# Side-chain changes in a minibinder against a putative PD-(D/E)XK nuclease

The target is a putative PD-(D/E)XK nuclease superfamily protein from a viral metagenome, possibly a single domain of it.

Target sequence: MEELTFDKKTHRYKLAGVVIPSVTQIIREAGLTNLDWIDKELLEAKADLGKKTHSATELYDKGTLDIEKLHPILKAYLNSWIKFRTDYNFIPTEIELQLFHSPYRYAGRIDRVGLLDKDLAIVEIKSGTIQKTNAIQTAGYSELYNYNKKKSKQIKRRMAVYLSPDNYKIEEHKNRDDISVFYASLTIYNFKRGAK

The site includes a loop and helix running from Trp37 to Leu49, a helical patch at Ile73 and Tyr77, loops at Ser127–Gln131 and Pro165–Asp166, and the strand residue Lys169.

The starting minibinder has 91 residues: MTLLEKIQKQLENRENMTEEQALELAHDFSIAAATEPPTEESKAQRRKLVEAFKELLSFFGEVTVSETENGVRIEFKKDEDSTSFDIVGLN

The two are predicted to dock like this:
């Protein structure tokens, strides 16, 4: 069995010591996301807030969060996550699930796998506003989860939850072409690196 | 530079922004206002930014600015969908 590792310092996945791309790296390298428009220090602040929000939601769902010690802005984001879980009766069964796709040689960390109205679903947590490319991300994650599972155990729904202070928006990703866009992105990634 | 000052500088390129970028920056404005302590100077800056975001977002859809207990709410509507941003620290 090939061993998947993640180096926090370089943000790189390795499979048996060989660097492999993540879902988000594949999408970015294909040119579907562009961060050049935003001030780098502002981007760093946004990234830091996003990490802290993800950590708060993770600890909350695991039952280990000390809510009373959260900064008020993080508590506001967390309240939005709690509201979503209540409103949609979302029951997480996997939290920050790290997987790799052996044949296609890519990896990812799925924010949540769980139940939405009895359907197994991916739920991606975002701090911010709707970004259409997230549909390609959840497609890549769905393939990552499903490729080695029989149909009865496969992800059926894909959703992004966009957290704001004390409110949220959702986008359910239903476009069957999203996976084709992800595969095209992987092809572009492999072409740029000279790997086939 | 403060985050509010960086956001103000980003708006110099507002004519080239997509709807997604404009909404993302409006979210960033809301968060910066909520996390940075207000000063008399930054209160004036926040009011100018509210007007600037009203103009920017109006290019893409309907914008309403209403008073809240702690500041204003910028509401953006397009295609029967609505997004709002609370801006604090104006009083």
């Amino acid at each position: 069995m090939e061993e998947l590792t993640f180096d926090k310092k370089t943000h790189r996945y390795k499979l048996a010591g060989v660097v492999i791309p993540s879902v988000t790296q594949i999408i970015r390298e294909a040119g579907l996301t562009n961060l050049d428009w935003i001030d780098k220090e502002l981007l760093e602040a946004k990234a830091d807030l996003g990490k802290k929000t993800h950590s708060a939601t993770e600890l909350y769902d695991k039952g280990t969060l000390d809510i009373e010690k959260l900064h008020p802005i993080l508590k506001a984001y967390l309240n939005s996550w709690i509201k979503f879980r209540t409103d949609y009766n979302f029951i997480p069964t996997e939290i920050e699930l790290q997987l790799f796709h052996s044949p296609y040689r890519y990896a990812g960390r799925i924010d949540r796998v769980g139940l939405l109205d009895k359907d197994l679903a991916i739920v991606e947590i975002k701090s911010g506003t709707i970004q259409k490319t997230n549909a390609i991300q959840t497609a890549g994650y769905s393939e990552l989860y499903n490729y080695n599972k029989k149909k009865s155990k496969q992800i059926k729904r894909r959703m992004a939850v966009y957290l704001s202070p004390d409110n949220y928006k959702i986008e359910e990703h239903k476009n069957r072409d999203d996976i084709s866009v992800f595969y095209a992105s992987l092809t572009i990634y492999n072409f740029k690196r000279g790997a086939k | 530079m403060t985050l509010l000052e960086k956001i103000q500088k980003q708006l110099e390129n507002r004519e080239n922004m997509t709807e997604e970028q404009a909404l993302e920056l409006a979210h960033d404005f809301s968060i910066a206002a909520a996390t940075e302590p207000p000063t008399e100077e930054s209160k004036a800056q926040r009011r100018k930014l509210v007007e600037a975001f009203k103009e920017l977002l109006s290019f893409f859809g309907e914008v309403t600015v209403s008073e809240t207990e702690n500041g204003v709410r910028i509401e953006f509507k397009k295609d029967e969908d609505s997004t709002s941003f609370d801006i604090v620290g104006l009083n």

Its first helix lies against target Asp39, Glu41 and Ala45, its second crosses the middle of the site, and its third strand meets target Lys169. All complexes described here are models, and their binding outcomes are predicted, not measured. Each mutant of the binder is made from, and compared with, the baseline, meaning the best design up to that point.

## The third strand and the amino terminus

S82G removes the side chain of binder Ser82, which makes a backbone hydrogen bond to target Lys169. Predicted binding is weaker, and the change is dropped. The bond survives, so the cost may lie in glycine making the strand more flexible.

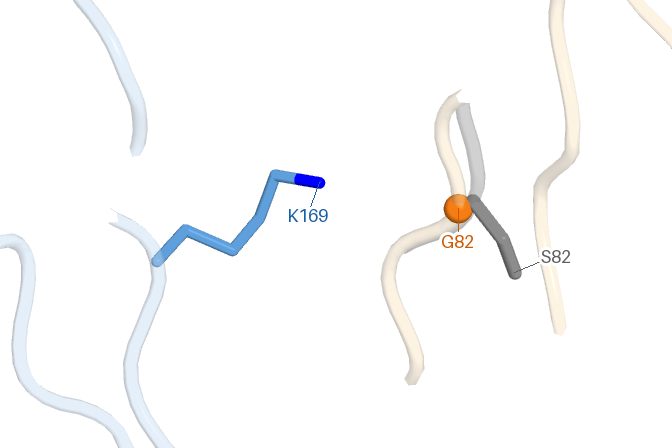
S82G beside target Lys169, with the old side chain in gray, the new in orange and target residues in blue. Each close-up shows one of several predicted models, with close polar atoms joined by dashes; a bond that most other predictions lack is treated as absent in the text.

L3A+F85H alters Leu3, which rests on target Ala45, and Phe85, which grazes target Thr129. Computed binding goes down sharply. Ala3 only brushes target Leu42, His85 has no steady partner, and binder Asp81 loses its salt bridge to target Lys169. Reduced hydrophobic bulk at either position could be responsible.

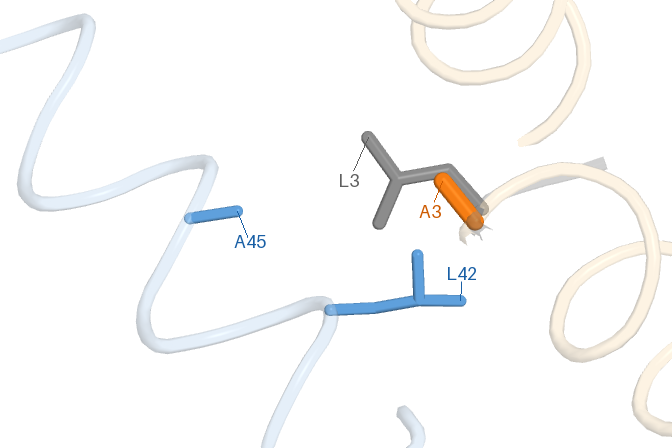
L3A with target Leu42 and Ala45.

## The second helix and its neighbors

D28L replaces Asp28, which forms a salt bridge with target Lys46. Predicted binding is stronger, and this mutant becomes the baseline. Leu28 gives up the charge pair but lies against target Ile38, Leu42 and Lys46, while binder Leu3 and Lys6 also reach Leu42. Covering this nonpolar patch is probably worth more than the salt bridge.

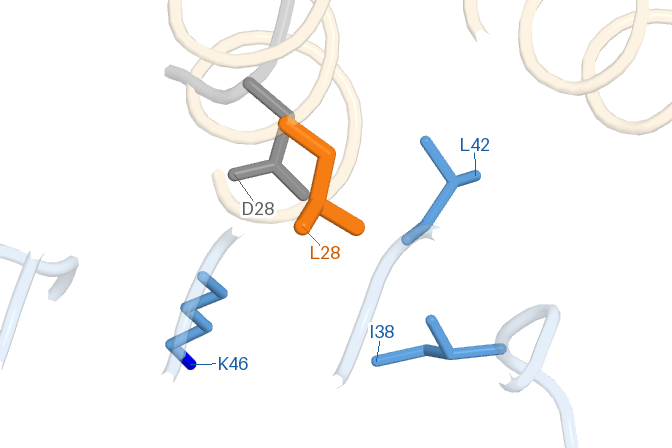
D28L with target Ile38, Leu42 and Lys46.

L28M+R73G exchanges that leucine and removes the side chain of Arg73, a second-strand residue in marginal contact with target Pro165 and Asp166. The pair is expected to hurt. Met28 retains target Ile38 and Lys46 but misses Leu42, and Gly73 makes no lasting contact. Poorer coverage of the patch or a looser strand may explain the loss.

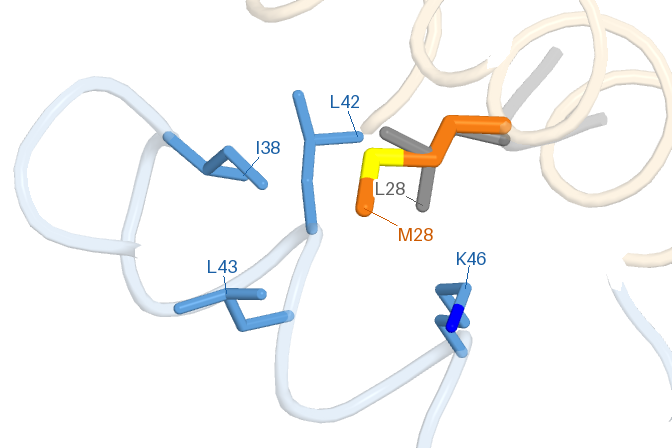
L28M with target Ile38, Leu42, Leu43 and Lys46.

H27D+D86E changes His27, which hydrogen-bonds to the backbone of target Ser127 and touches Gly128, and third-strand Asp86, which sits on target Pro165. Computed binding is about the same, so the baseline stands. Asp27 pairs with target Lys46 and contacts Gly128 and Thr129, while Glu86 stays on target Pro165. The new salt bridge may be offset by lost hydrogen bonds, including that from binder Glu24 to target Thr129.

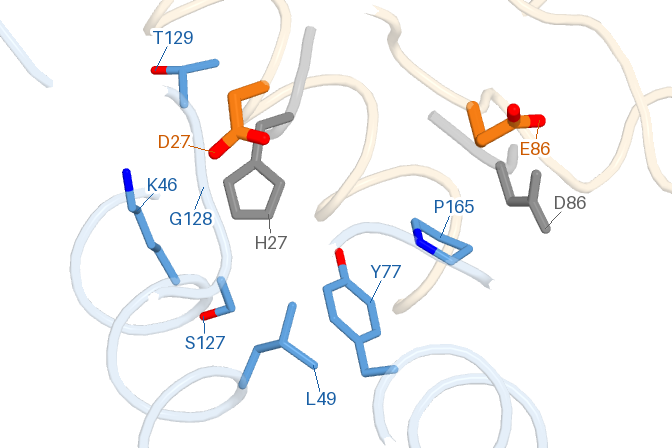
H27D+D86E with target residues including Lys46, Ser127, Gly128, Thr129 and Pro165.

Q21W+E24R replaces two residues that lean on target Trp37, with Glu24 also bonding to target Lys46 and Thr129. The combination is predicted to be tolerated, without gain, and is not kept. Both new side chains touch Trp37, and Arg24 reaches target Gln131. These contacts may compensate for the loss of the glutamate's bonds and of some first-helix contacts.

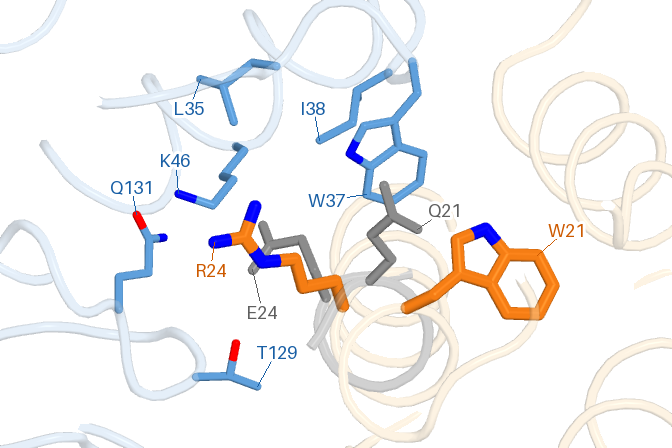
Q21W+E24R with target residues including Trp37, Lys46, Thr129 and Gln131.

L28Y+D86F puts aromatic rings in place of Leu28, on the nonpolar patch, and Asp86, on target Pro165. Computed binding goes down. Tyr28 keeps the leucine's partners and adds target Leu43, whereas Phe86 leaves Pro165 and only skims target Thr129. The strand also gains hydrogen bonds to target Lys169, so the contacts do not readily explain the decline.

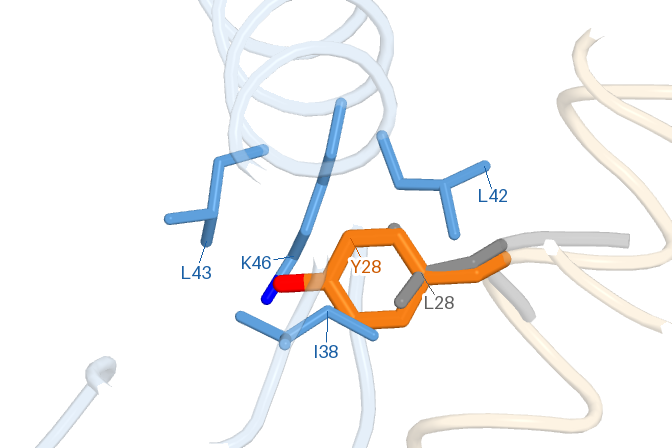
L28Y with target Ile38, Leu42, Leu43 and Lys46.

K6L+Q10F+E24K alters polar residues on the first two helices. Lys6 forms salt bridges with target Asp39 and Glu41, Gln10 hydrogen-bonds to the backbone of target Trp37 and Asp39, and Glu24 pairs with target Lys46. The set is predicted to be severely damaging, and the binder cannot be placed reliably. Phenylalanine cannot supply the glutamine's hydrogen bonds, and Lys24 may repel target Lys46, but these effects cannot be separated.

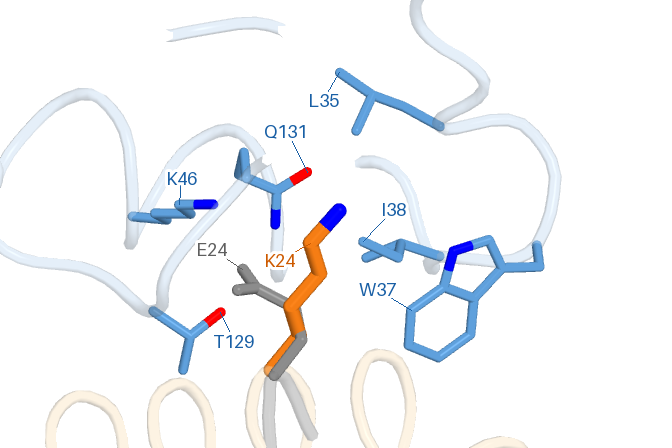
E24K, laid onto the baseline pose, with target residues including Trp37, Lys46 and Thr129.

L28I substitutes an isomer for the leucine that contacts target Ile38, Leu42 and Lys46. Predicted binding is essentially unchanged, and leucine stays. Ile28 reaches the same residues, suggesting that the patch accepts either branching pattern in an aliphatic side chain of this size.

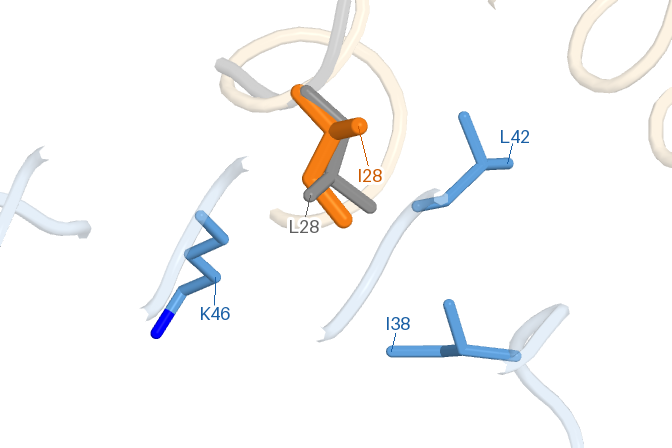
L28I with target Ile38, Leu42 and Lys46.

## The target's Pro165 loop

S30M+D86P changes second-helix Ser30, which has no steady target contact, and Asp86, which lies on target Pro165. The pair is predicted to be advantageous and is carried forward. Met30 and Pro86 both meet Pro165, while binder Thr83 and Ser84 gain hydrogen bonds to target Lys169 and Asp166, respectively. Methionine may add buried surface and proline may steady the strand, although neither is tested alone.

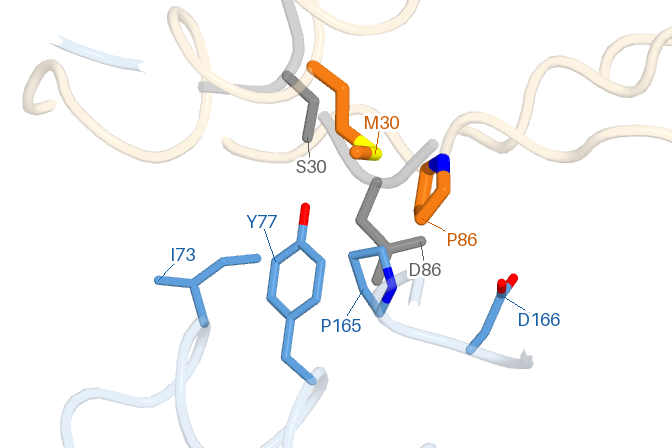
S30M+D86P with target Ile73, Tyr77, Pro165 and Asp166.

## The helical face and its periphery

K6R+H27N+P38V involves Lys6, paired with target Asp39 and Glu41; His27, bonded to the backbone of target Ser127; and Pro38, a binder loop residue without a steady partner. Computed binding goes up, and all three changes enter the baseline. Arg6 still touches target Asp39, Glu41 and Leu42 but forms a salt bridge only with Asp39. Asn27 makes glancing contacts, and Val38 remains free. The contacts do not clearly account for the gain, though new packing of binder Leu3 on target Ala45 and binder Gln10 on target Asp39 suggests a better-seated first helix.

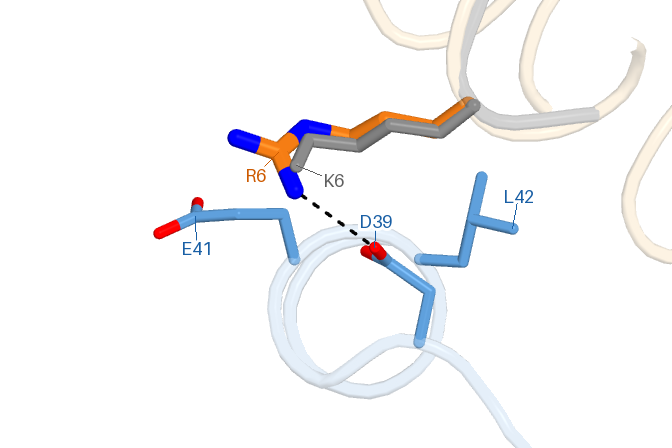
K6R with target Asp39, Glu41 and Leu42.

I7R+Q10N+L23D replaces Ile7, which rests on target Leu42; Gln10, which bonds to the backbone of target Trp37 and Asp39; and Leu23, which grazes target Thr129. Predicted binding is far weaker, and no dependable pose emerges. Plausibly, arginine brings charge onto a nonpolar surface, asparagine is too short to reach the target backbone, or aspartate unsettles the second helix.

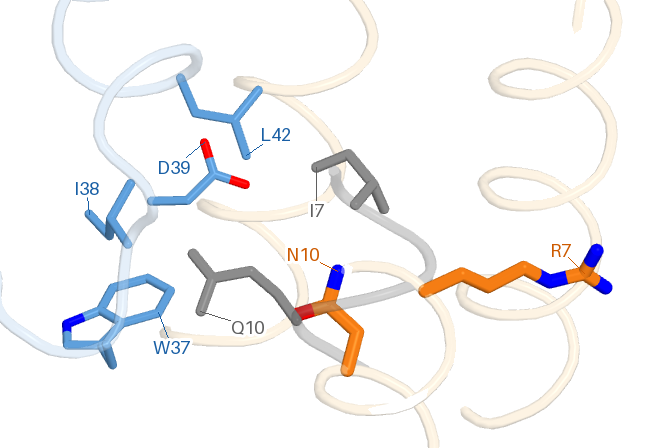
I7R+Q10N with target Trp37, Ile38, Asp39 and Leu42.

I7L+L28W changes two residues that both contact target Leu42. This mutant is expected to hurt binding greatly. Leu7 keeps that contact, but Trp28 trades it for target Ala45. Binder Gln10 also loses its packing against target Asp39 and Leu42, and binder Ile31 leaves Ala45. The bulky indole may displace its neighbors, though a contribution from I7L cannot be excluded.

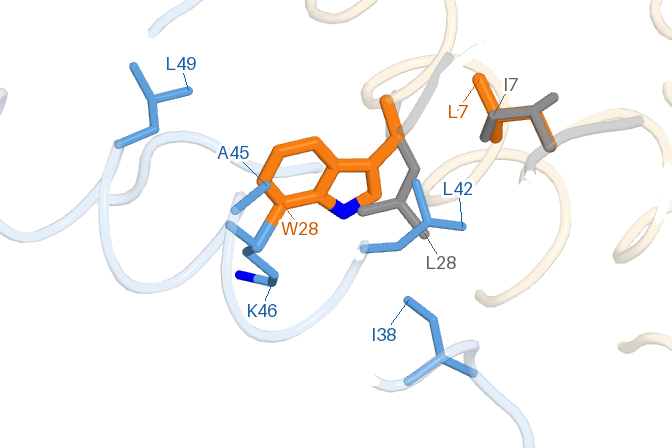
I7L+L28W with target Ile38, Leu42, Ala45, Lys46 and Leu49.

L3A+L25R+L28F replaces Leu3, now on target Glu41, Leu42 and Ala45; Leu25, on target Trp37; and Leu28, on the nonpolar patch. Computed binding falls steeply, leaving no trustworthy model of the contacts. Shrinking one leucine, charging another and enlarging the third probably disrupts the hydrophobic face they share.

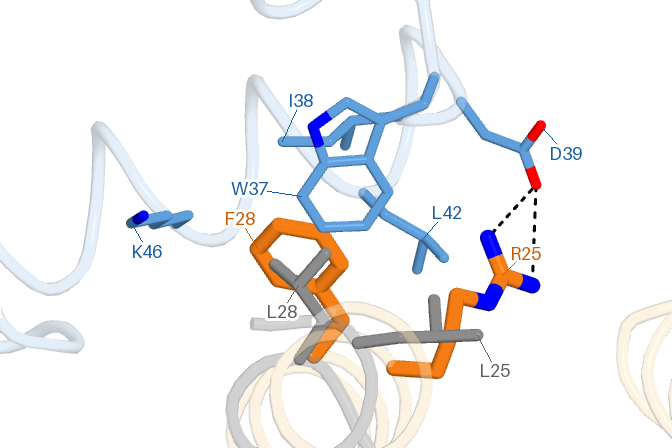
L25R+L28F with target Trp37, Ile38, Asp39, Leu42 and Lys46.

R6L+I31Q alters Arg6, paired with target Asp39, and Ile31, which touches target Ala45, Lys46 and Leu49. Predicted binding holds roughly level, and the baseline is retained. Leu6 keeps the arginine's packing without its salt bridge. Gln31 stays on target Leu49 and hydrogen-bonds to target Tyr77 and the Ser127 backbone, while binder Leu28 slips off target Ile38 and Leu42. The added hydrogen bonds may balance these losses.

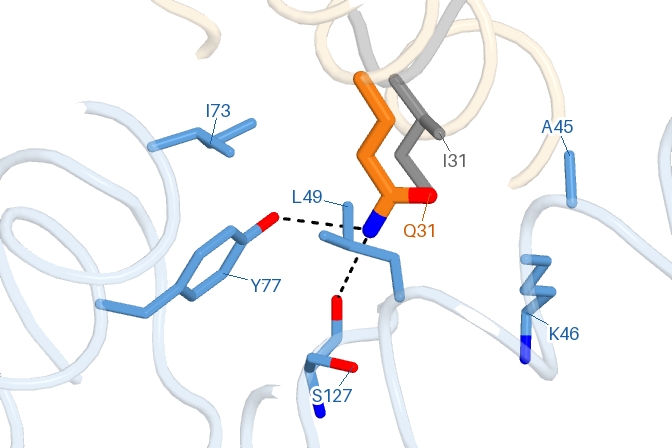
I31Q with target Ala45, Lys46, Leu49, Ile73, Tyr77 and Ser127.

Q45K adds a positive charge at third-helix Gln45, which has no stable contact with the target. The change is predicted to be neutral and is not adopted. Lys45 finds no partner either, as expected for a position away from the interface.

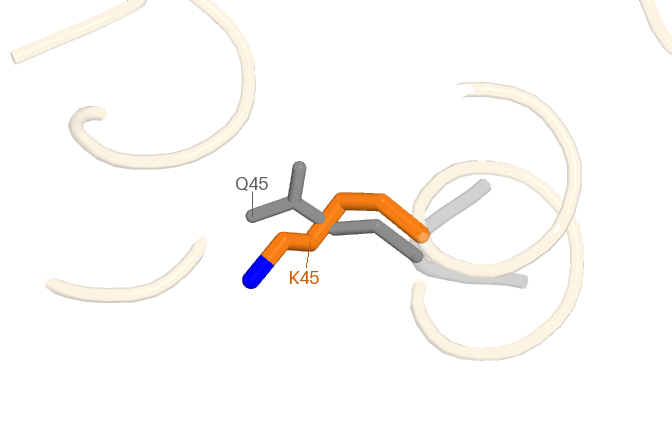
Q45K, with no target residue close enough to be drawn.

## The interface as a whole

The best design carries K6R+H27N+D28L+S30M+P38V+D86P, and its predicted binding is far stronger than that of the starting design.

Final sequence: MTLLERIQKQLENRENMTEEQALELANLFMIAAATEPVTEESKAQRRKLVEAFKELLSFFGEVTVSETENGVRIEFKKDEDSTSFPIVGLN

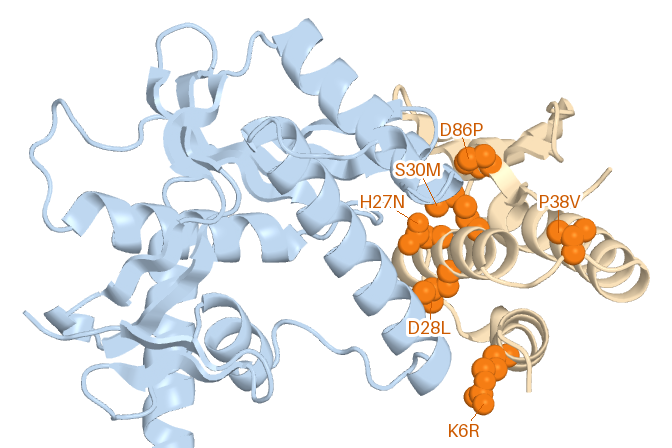
The final complex, with the target in pale blue, the binder in pale orange and side chains that differ from the start as orange spheres.

The predictions favor a hydrophobic face, formed by binder Leu3, Ile7, Leu25 and Leu28, against target Trp37, Ile38, Leu42 and Ala45. The clearest evidence is at binder position 28, where leucine outperforms aspartate and isoleucine serves about as well. Methionine and aromatic residues there appear only in mutants with weaker predicted binding, always alongside other changes.

Around this face, the favored design uses Gln10 to hydrogen-bond to the target backbone and Glu24 to pair with target Lys46. Its nonpolar Met30 and Pro86 cover target Pro165, while Arg73 and the polar strand residues 81–84 engage target Asp166 and Lys169. Binder positions 6, 21, 24, 27 and 31 accept quite different side chains in certain combinations.

The predictions argue against glycine at binder position 82. On the less direct evidence of combined changes, they also disfavor shortening Leu3, replacing Gln10, placing charge at positions 7 or 25, and crowding position 28 with a ring.